Student: This site on a Planctomycetota carbonic anhydrase mixes greasy side chains with acidic and basic ones, mostly on helices. How can a nanobody cover the nonpolar patches without leaving buried charges unpaired?

The target is: MTFCTAINCLDGRTQEPVVAYLKNHFKVKYVDMITEAGPVQYLADDPSGQIANSILERTELTIVRHNVVNVAIVAHYNCLGNPVCEKTQKRQLTHARDFLKKKFPKQNIQNFWVDSDWQLNIIE

The starting nanobody is: QVQLVESGGGVVQAGGSLRLSCAASGSGYIIYRMAWYRQAPGNVRRLVAAITLLAGVTNYEDSVRGRFTISRDNAENTVSLQMNSLKPEDTAIYYCNVRKVNRATRDLGESWGQGTQVTVSS

Predicted complex (target, then binder):
Amino acid sequence: MTFCTAINCLDGRTQEPVVAYLKNHFKVKYVDMITEAGPVQYLADDPSGQIANSILERTELTIVRHNVVNVAIVAHYNCLGNPVCEKTQKRQLTHARDFLKKKFPKQNIQNFWVDSDWQLNIIE
Amino acid sequence: QVQLVESGGGVVQAGGSLRLSCAASGSGYIIYRMAWYRQAPGNVRRLVAAITLLAGVTNYEDSVRGRFTISRDNAENTVSLQMNSLKPEDTAIYYCNVRKVNRATRDLGESWGQGTQVTVSS
């Protein structure tokens, strides 16, 4: 329909690239943006914690209110909120996707990496 | 409209247990969060426990954490509150609450039950 959901870093450098790419990729008019400082780390390493729970609650609301089918999980180069290397962030993306898929089995969960040129790349 | 039917209240001795149940019915809405609130005389209605219906995220008032457990039966659109180790200060009217989305307009809304009395005697 007209919405997808993006779980993305609050880092302003990512905002326009993520919205532009996901609108075209999922063929939607709007991206419901759920932000956190380096959100992938919480979904991967602290999935029962308060921040992960907040992300899940807000994701669920977008699914029920906007009939969201596609949910993106985004990590990015030079993330100050999650200062680990690219390899570690990509491993965190895999764990985060598996976690979200268990919580939202009817949704399509996809991982994306924002590189040093601030362009999105599909992971897996 | 969403209609809520609460059950399971009553009088119990301190240290005892009760199980509250709330069944939601109606059409035209998607329920995404169910909760129990309580109100003691002279006080405002306060959240006791809540659960989200897809992800199952739970939230509890500090004073009931470890003693109360909220759970949902998705097939029956029912939420339950298992209350163990009850104390006199748990005495209150307990209200079922749902948060919902109108399927046609996408507007957010709430519905409240009429309340069920829980009295914990010393």
């Amino acid at each position: 329909m007209t919405f997808c959901t993006a779980i993305n870093c609050l880092d302003g450098r990512t905002q326009e690239p993520v919205v532009a790419y996901l609108k075209n990729h999922f063929k939607v008019k709007y991206v419901d943006m759920i932000t956190e400082a380096g959100p992938v780390q919480y979904l991967a390493d602290d999935p029962s914690g308060q921040i992960a729970n907040s992300i899940l609650e807000r994701t669920e609301l977008t699914i029920v209110r906007h009939n969201v089918v596609n949910v993106a999980i985004v990590a990015h180069y030079n993330c100050l909120g999650n200062p680990v290397c690219e390899k570690t962030q990509k491993r965190q993306l895999t764990h985060a996707r598996d976690f979200l898929k268990k919580k939202f089995p009817k949704q399509n969960i996809q991982n994306f990496w924002v590189d040093s040129d601030w362009q999105l790349n599909i992971i897996e | 409209q969403v209609q809520l039917v609460e059950s399971g209240g009553g009088v119990v001795q301190a240290g005892g247990s009760l199980r509250l149940s709330c069944a939601a019915s109606g059409s035209g809405y998607i329920i995404y969060r169910m909760a129990w609130y309580r109100q003691a005389p002279g006080n405002v209605r306060r959240l006791v426990a809540a659960i989200t219906l897809l992800a199952g995220v739970t939230n509890y008032e500090d004073s009931v954490r470890g003693r109360f457990t909220i759970s949902r039966d998705n097939a029956e659109n029912t939420v339950s509150l298992q209350m163990n180790s009850l104390k006199p200060e748990d005495t209150a009217i307990y209200y079922c609450n749902v948060r919902k989305v109108n399927r046609a307009t996408r507007d957010l809304g709430e519905s409240w039950g009429q309340g069920t009395q829980v009295t914990v005697s010393s």

Tutor: We can compare variants with the parent, the best design so far. All structures and binding changes here are a model's predictions, not observations. Numbering is sequential along each chain. Mutated residues belong to the binder, and the residues they touch belong to the target.

Student: Round one puts valine in place of Ile30, isoleucine in place of Leu54 and serine in place of Ala55. Ile30 touches Val64. In CDR2, Leu54 packs against Glu60 and Phe104, and Ala55 against Lys103 and Phe104; both backbones hydrogen-bond to Glu60, and Ala55's also to Lys103.

Tutor: The set is predicted to be neutral, so the parent stays. Val30 and Ile54 keep the old contacts, while Ser55 trades packing on Lys103 for another hydrogen bond to Glu60. Similar sizes probably preserve the fit.

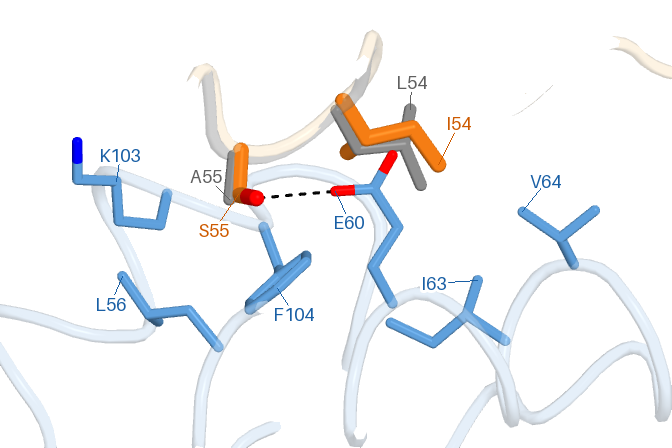
Positions 54 and 55 change to isoleucine and serine near target Glu60 and Phe104, with old side chains gray, new ones orange and target residues blue. Each close-up shows one of several predicted models, with close polar atoms joined by dashes; a bond that most other predictions lack is treated as absent in the text.

Student: What about aspartate in place of Tyr32, phenylalanine in place of Thr52 and histidine in place of Leu54? Tyr32, in CDR1, covers Leu61 and Val64, and Thr52 hydrogen-bonds to Glu60.

Tutor: That is a large predicted loss, with no reliable placement on the target. Aspartate brings charge to a greasy patch and phenylalanine cannot donate that hydrogen bond; either might contribute.

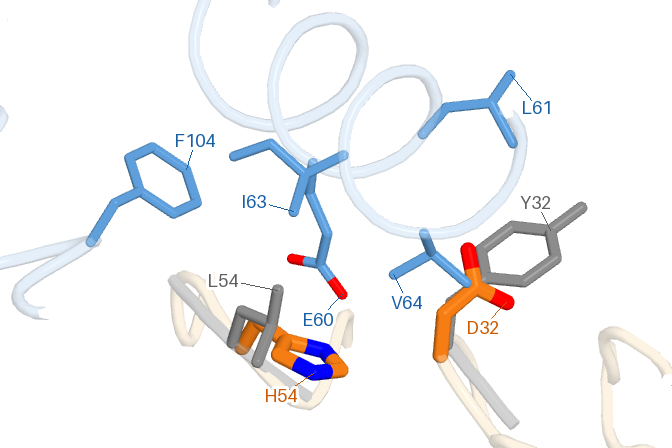
Histidine replaces Leu54 and aspartate replaces Tyr32 near target Glu60, Leu61 and Val64.

Student: Next come alanine in place of Leu54, glycine in place of Ala55 and histidine in place of Arg106, a CDR3 residue that leans on Arg65 and makes a backbone hydrogen bond with it.

Tutor: This variant is far less likely to bind, by the model, and its position is uncertain. Trimming both CDR2 side chains plausibly uncovers target Phe104.

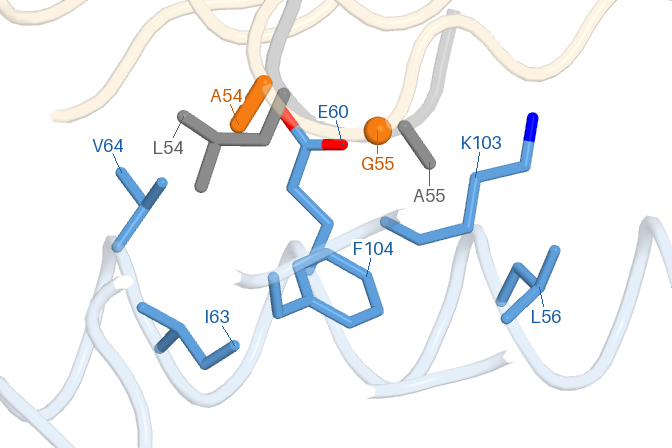
Alanine replaces Leu54 and glycine replaces Ala55 near target Glu60 and Phe104.

Student: And lysine in place of Leu53, glutamate in place of Ala55 and glycine in place of Leu108? Leu53 has a backbone hydrogen bond with Glu60; Leu108 rests on Leu61 and Arg65.

Tutor: They are predicted to be strongly deleterious, leaving no convincing complex. Glu55 may repel target Glu60, and glycine gives up Leu108's packing surface.

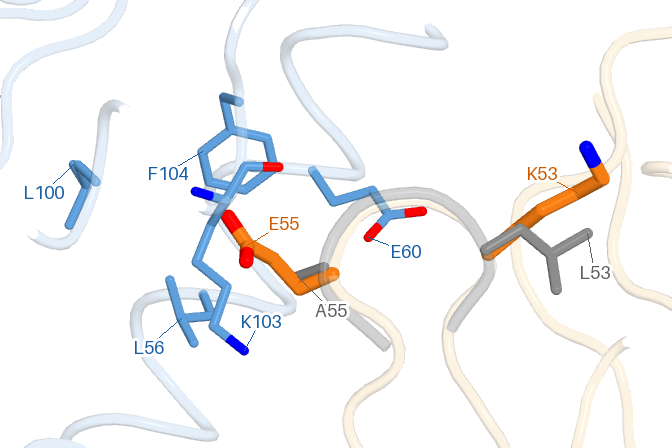
Glutamate replaces Ala55 and lysine replaces Leu53, overlaid on the parent's pose near target Glu60 and Lys103.

Student: Suppose we have serine in place of Tyr32, over Leu61 and Val64, with isoleucine in place of Leu54 and glutamate in place of Ala55, by Phe104.

Tutor: It is a much poorer predicted binder, with no dependable pose. Ile54 was accommodated in round one, so suspicion falls on the missing ring or the added acid.

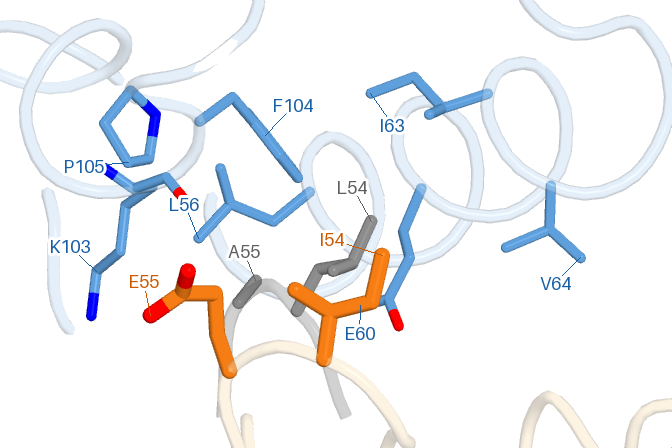
Isoleucine replaces Leu54 and glutamate replaces Ala55 near target Glu60, Lys103 and Phe104.

Student: Round six has glycine in place of Thr52, tyrosine in place of Val101 and valine in place of Arg106. Thr52 bonds to Glu60, Val101 touches Val64 and Arg65, and Arg106 meets Arg65.

Tutor: The model predicts heavy damage and cannot place the nanobody confidently. Glycine lacks threonine's hydroxyl, and tyrosine might crowd CDR3.

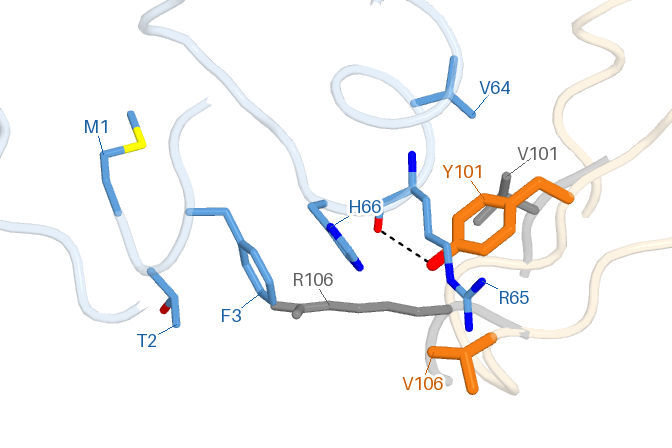
Tyrosine replaces Val101 and valine replaces Arg106 near target Val64 and Arg65.

Student: How about phenylalanine in place of Tyr32, on Leu61 and Val64, plus threonine in place of Leu53 and valine in place of Ala55, whose backbones bond to Glu60?

Tutor: Mild as they look, they bring a large predicted loss and no trustworthy pose. Valine's branch may not fit at position 55, but no contacts are available to explain the result.

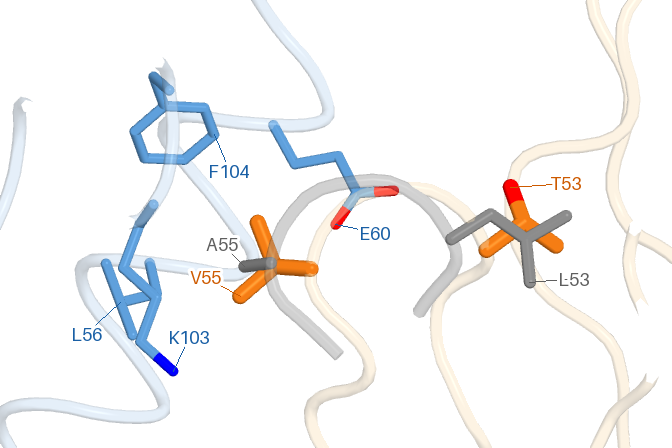
Valine replaces Ala55 and threonine replaces Leu53 near target Glu60 and Phe104.

Student: Now take leucine in place of Ile30, isoleucine in place of Leu53 and alanine in place of Val57. The first two meet Val64 and Glu60 respectively, and Val57 packs against Asn53, Leu56 and Glu57.

Tutor: This is predicted to be advantageous, and all three carry forward as the new parent. Leu30 and Ile53 keep their contacts, while Ala57 lets go of target Glu57. That glutamate now forms salt bridges with binder Arg33 and Arg99, and binder Thr58 gains a backbone hydrogen bond to target Asn53. The smaller alanine may make room for these pairings, though it is not tested alone.

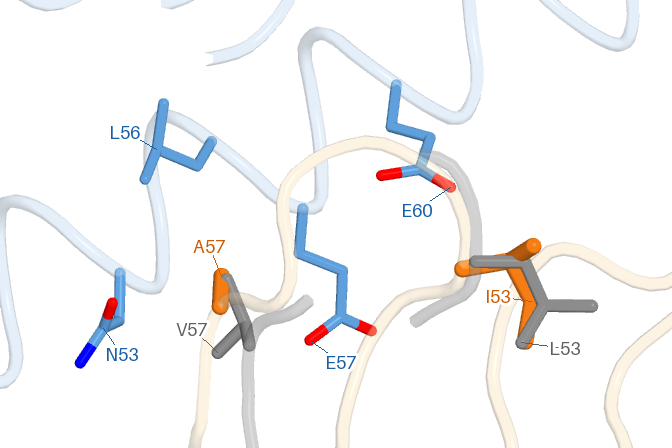
Alanine replaces Val57 and isoleucine replaces Leu53 near target Asn53, Leu56 and Glu57.

Student: On that parent, what of leucine in place of Tyr32, glutamine in place of Thr52 and alanine in place of Leu108? Tyr32 covers Leu61 and Val64, Thr52 now touches Glu57 besides bonding to Glu60, and Leu108 touches Arg65.

Tutor: Binding becomes much less likely, by the model, and no clear pose emerges. Two packing residues shrink, and glutamine may be too long for threonine's spot.

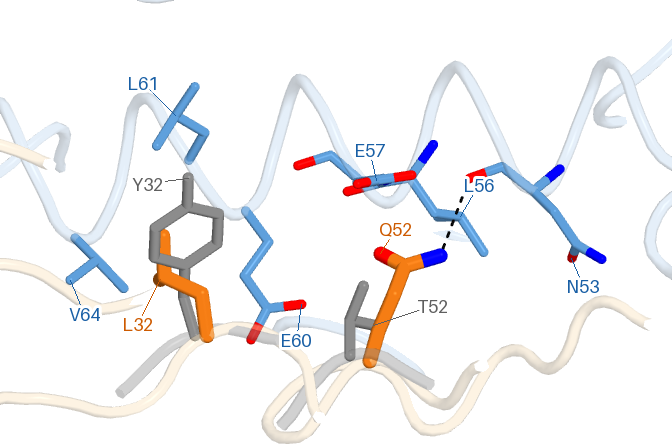
Glutamine replaces Thr52 and leucine replaces Tyr32 near target Glu57, Glu60 and Leu61.

Student: Round ten puts serine in place of Thr52, valine in place of Ala57, which touches Asn53 and Leu56, and glutamate in place of Arg99, a partner of Glu57.

Tutor: It is a poorer predicted binder. Ser52 still bonds to Glu60, but Glu99 finds no lasting partner, plausibly because like charges repel. Val57 touches Glu57 again, and binder Asn59 hydrogen-bonds to it, while the binder loses Arg33's salt bridge, Thr58's bond and Ala55's packing on Lys103.

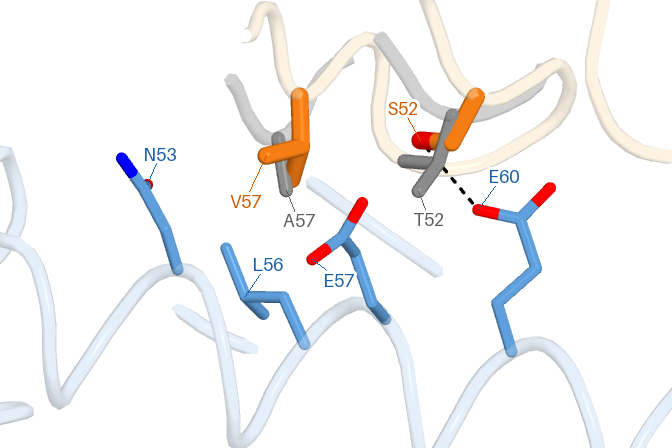
Valine replaces Ala57 and serine replaces Thr52 near target Asn53, Glu57 and Glu60.

Student: Then consider lysine in place of Tyr32, serine in place of Arg33 and serine in place of Thr52. Their partners are Leu61 and Val64, Glu57, and both glutamates, respectively.

Tutor: These are predicted to be very damaging, and the docking is uncertain. Serine cannot supply Arg33's salt bridge, and lysine probably suits the nonpolar patch badly.

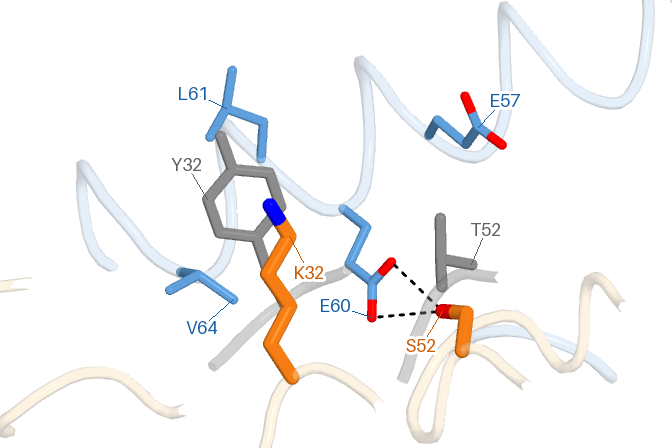
Lysine replaces Tyr32 and serine replaces Thr52 near target Glu57, Glu60, Leu61 and Val64.

Student: What about valine in place of Leu30, isoleucine in place of Tyr32 and lysine in place of Arg33? The first two share Val64, Tyr32 also reaches Leu61, and Arg33 pairs with Glu57.

Tutor: The result is a predicted loss. Val30 keeps Val64 and Lys33 keeps the salt bridge, but Ile32 reaches only Val64, and binder Val101 leaves target Arg65. Reduced coverage is a likely cause.

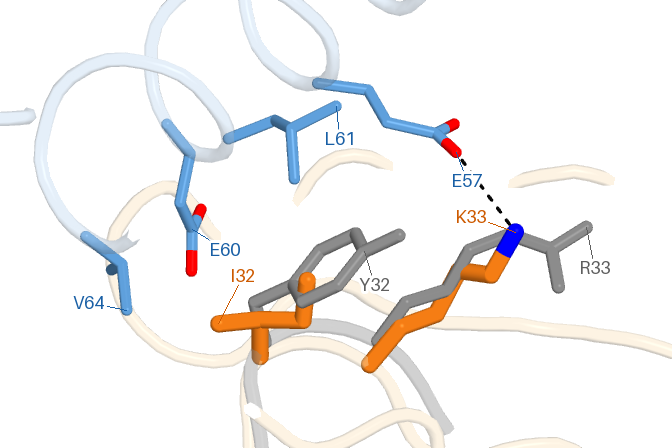
Isoleucine replaces Tyr32 and lysine replaces Arg33 near target Glu57, Leu61 and Val64.

Student: Next are histidine in place of Leu54, lysine in place of Arg99 and tryptophan in place of Leu108. Leu54 packs against Glu60 and Phe104, Arg99 pairs with Glu57, and Leu108 lies on Arg65.

Tutor: Together they are predicted to be severely deleterious. His54 holds Glu60 but loses Phe104, Lys99 only grazes Glu57, and Trp108 hardly meets Arg65. The three weakened contacts may add up.

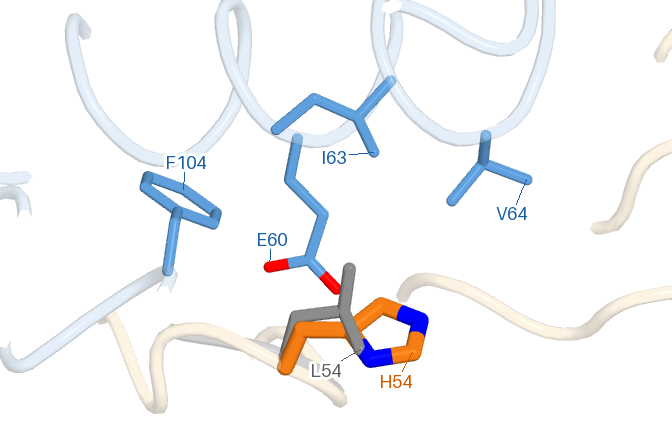
Histidine replaces Leu54 near target Glu60 and Phe104.

Student: And glutamine in place of Tyr32, aspartate in place of Leu54 and asparagine in place of Arg106? The first two cover Leu61, Val64 and Phe104 between them; Arg106 has a backbone bond with Arg65.

Tutor: That makes a far poorer predicted binder, with no credible placement. Two packing residues turn polar, and Asp54 would presumably sit uncomfortably close to target Glu60.

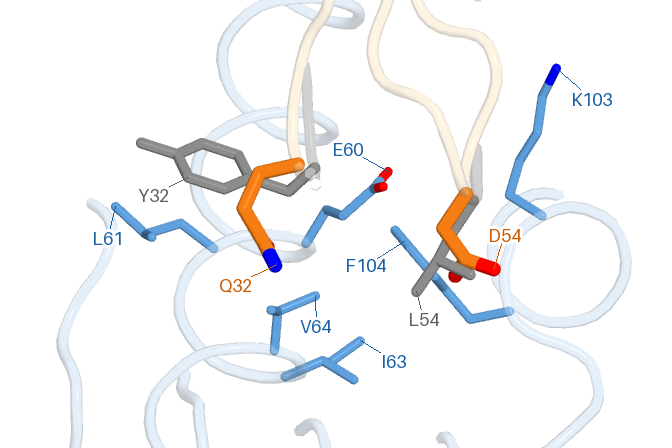
Aspartate replaces Leu54 and glutamine replaces Tyr32, overlaid on the parent's pose near target Glu60, Leu61 and Phe104.

Student: Round fifteen has glutamine in place of Thr52, valine in place of Ala57 and isoleucine in place of Lys100. Thr52 meets both glutamates, Ala57 touches Asn53 and Leu56, and Lys100 has no consistent partner.

Tutor: The predicted loss is large. Gln52 touches Glu57 but drops the bond to Glu60, and Ile100 stays unengaged. Val57 keeps alanine's contacts, yet binder Arg33, Thr58 and Ala55 lose the same interactions as in round ten, suggesting that valine disturbs this arrangement.

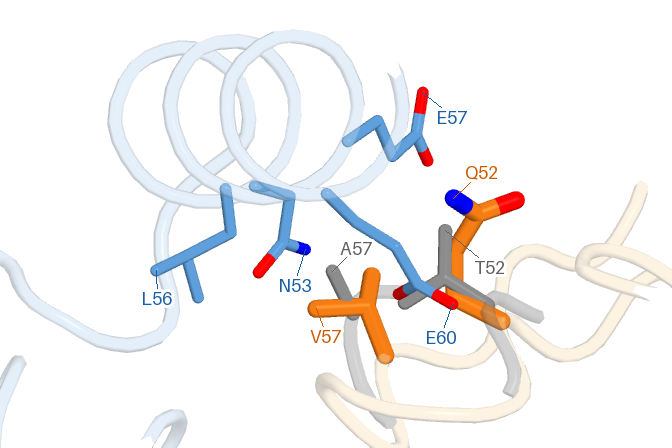
Valine replaces Ala57 and glutamine replaces Thr52 near target Asn53, Glu57 and Glu60.

Student: What happens with serine in place of Leu30, tryptophan in place of Tyr32 and isoleucine in place of Leu54? Leu30 touches Val64, Tyr32 spans Leu61 and Val64, and Leu54 meets Glu60 and Phe104.

Tutor: They are predicted to be beneficial, and this becomes the parent. Ser30 disengages, while Trp32 and Ile54 keep the old partners. Binder Arg106 gains a hydrogen bond to target Asn67, although Arg99 loses its salt bridge and Val101 leaves Val64 and Arg65. Tryptophan's broader ring may cover the greasy patch better, but the contacts alone do not explain the gain.

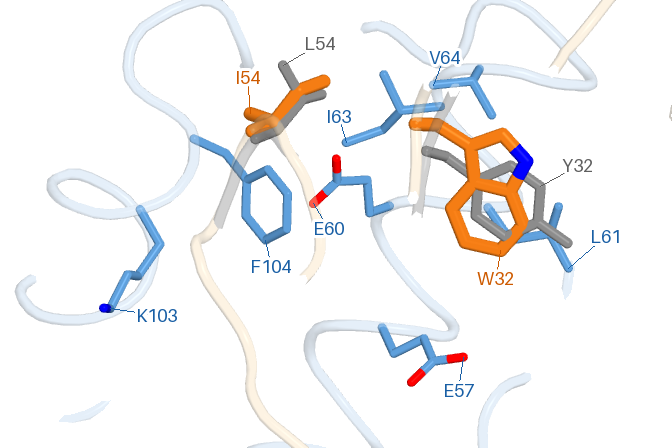
Isoleucine replaces Leu54 and tryptophan replaces Tyr32 near target Leu61, Val64 and Phe104.

Student: From there, take serine in place of Thr52, phenylalanine in place of Ile54 and histidine in place of Ala55. All three bond to Glu60; Ile54 and Ala55 touch Phe104, and Ala55 now also Leu56.

Tutor: The variant is much less likely to bind, by the model, which settles on no pose. Two adjacent rings probably overfill the space.

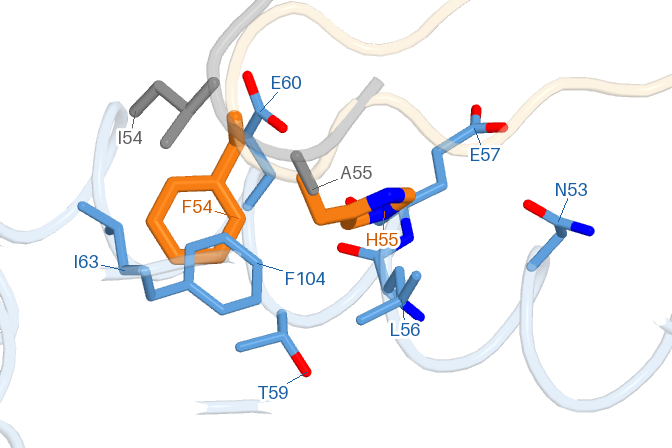
Histidine replaces Ala55 and phenylalanine replaces Ile54, overlaid on the parent's pose near target Leu56, Glu60 and Phe104.

Student: And histidine in place of Thr52, leucine in place of Ile54 and tyrosine in place of Asp107? Thr52 meets both glutamates, Ile54 meets Glu60 and Phe104, and Asp107 just brushes Arg65.

Tutor: They are predicted to be highly damaging, with no secure placement. Leu54 served in earlier parents, so the bulkier His52 or Tyr107 is more suspect.

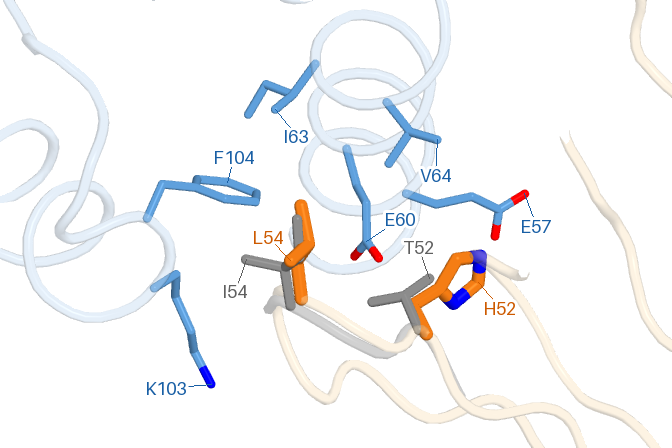
Leucine replaces Ile54 and histidine replaces Thr52 near target Glu57, Glu60 and Phe104.

Student: Which design comes out best overall?

Tutor: The one from round sixteen, a far better predicted binder than the start, with a confidently modelled interface. It carries Ser30, Trp32, Ile53, Ile54 and Ala57.

Its sequence is: QVQLVESGGGVVQAGGSLRLSCAASGSGYSIWRMAWYRQAPGNVRRLVAAITIIAGATNYEDSVRGRFTISRDNAENTVSLQMNSLKPEDTAIYYCNVRKVNRATRDLGESWGQGTQVTVSS

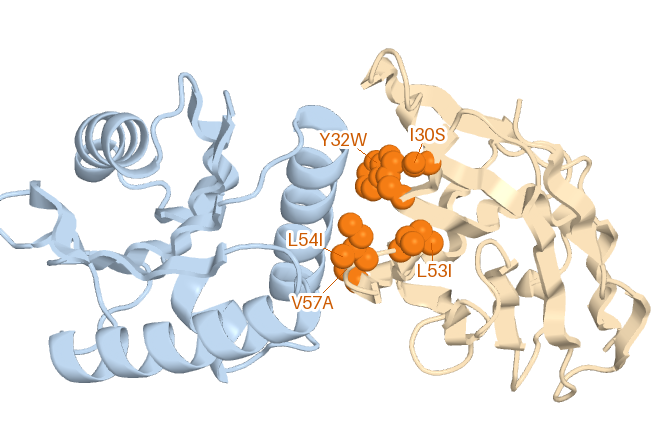
The final complex shows the target in pale blue and the binder in pale orange, with side chains that differ from the start as orange spheres.

Student: So what does this target want?

Tutor: The predictions favor a CDR2 fitted closely around target Glu60, with hydrogen bonds from binder Thr52 and the backbone of positions 53 to 55. They favor leucine or isoleucine at 54 against target Phe104, alanine or perhaps serine at 55, and alanine at 57 against target Asn53 and Leu56.

In CDR1, they favor tryptophan at 32 over target Leu61 and Val64, and a positive side chain at 33 to pair with target Glu57. In CDR3, binder Arg106 hydrogen-bonds to target Val64, Arg65 and Asn67, while Leu108 covers target Leu61 and Arg65.

They disfavor acids near the two glutamates, rings at 52, 54 or 55, and small or charged residues at 32. Since mutations always come in threes, each single-position preference remains an inference.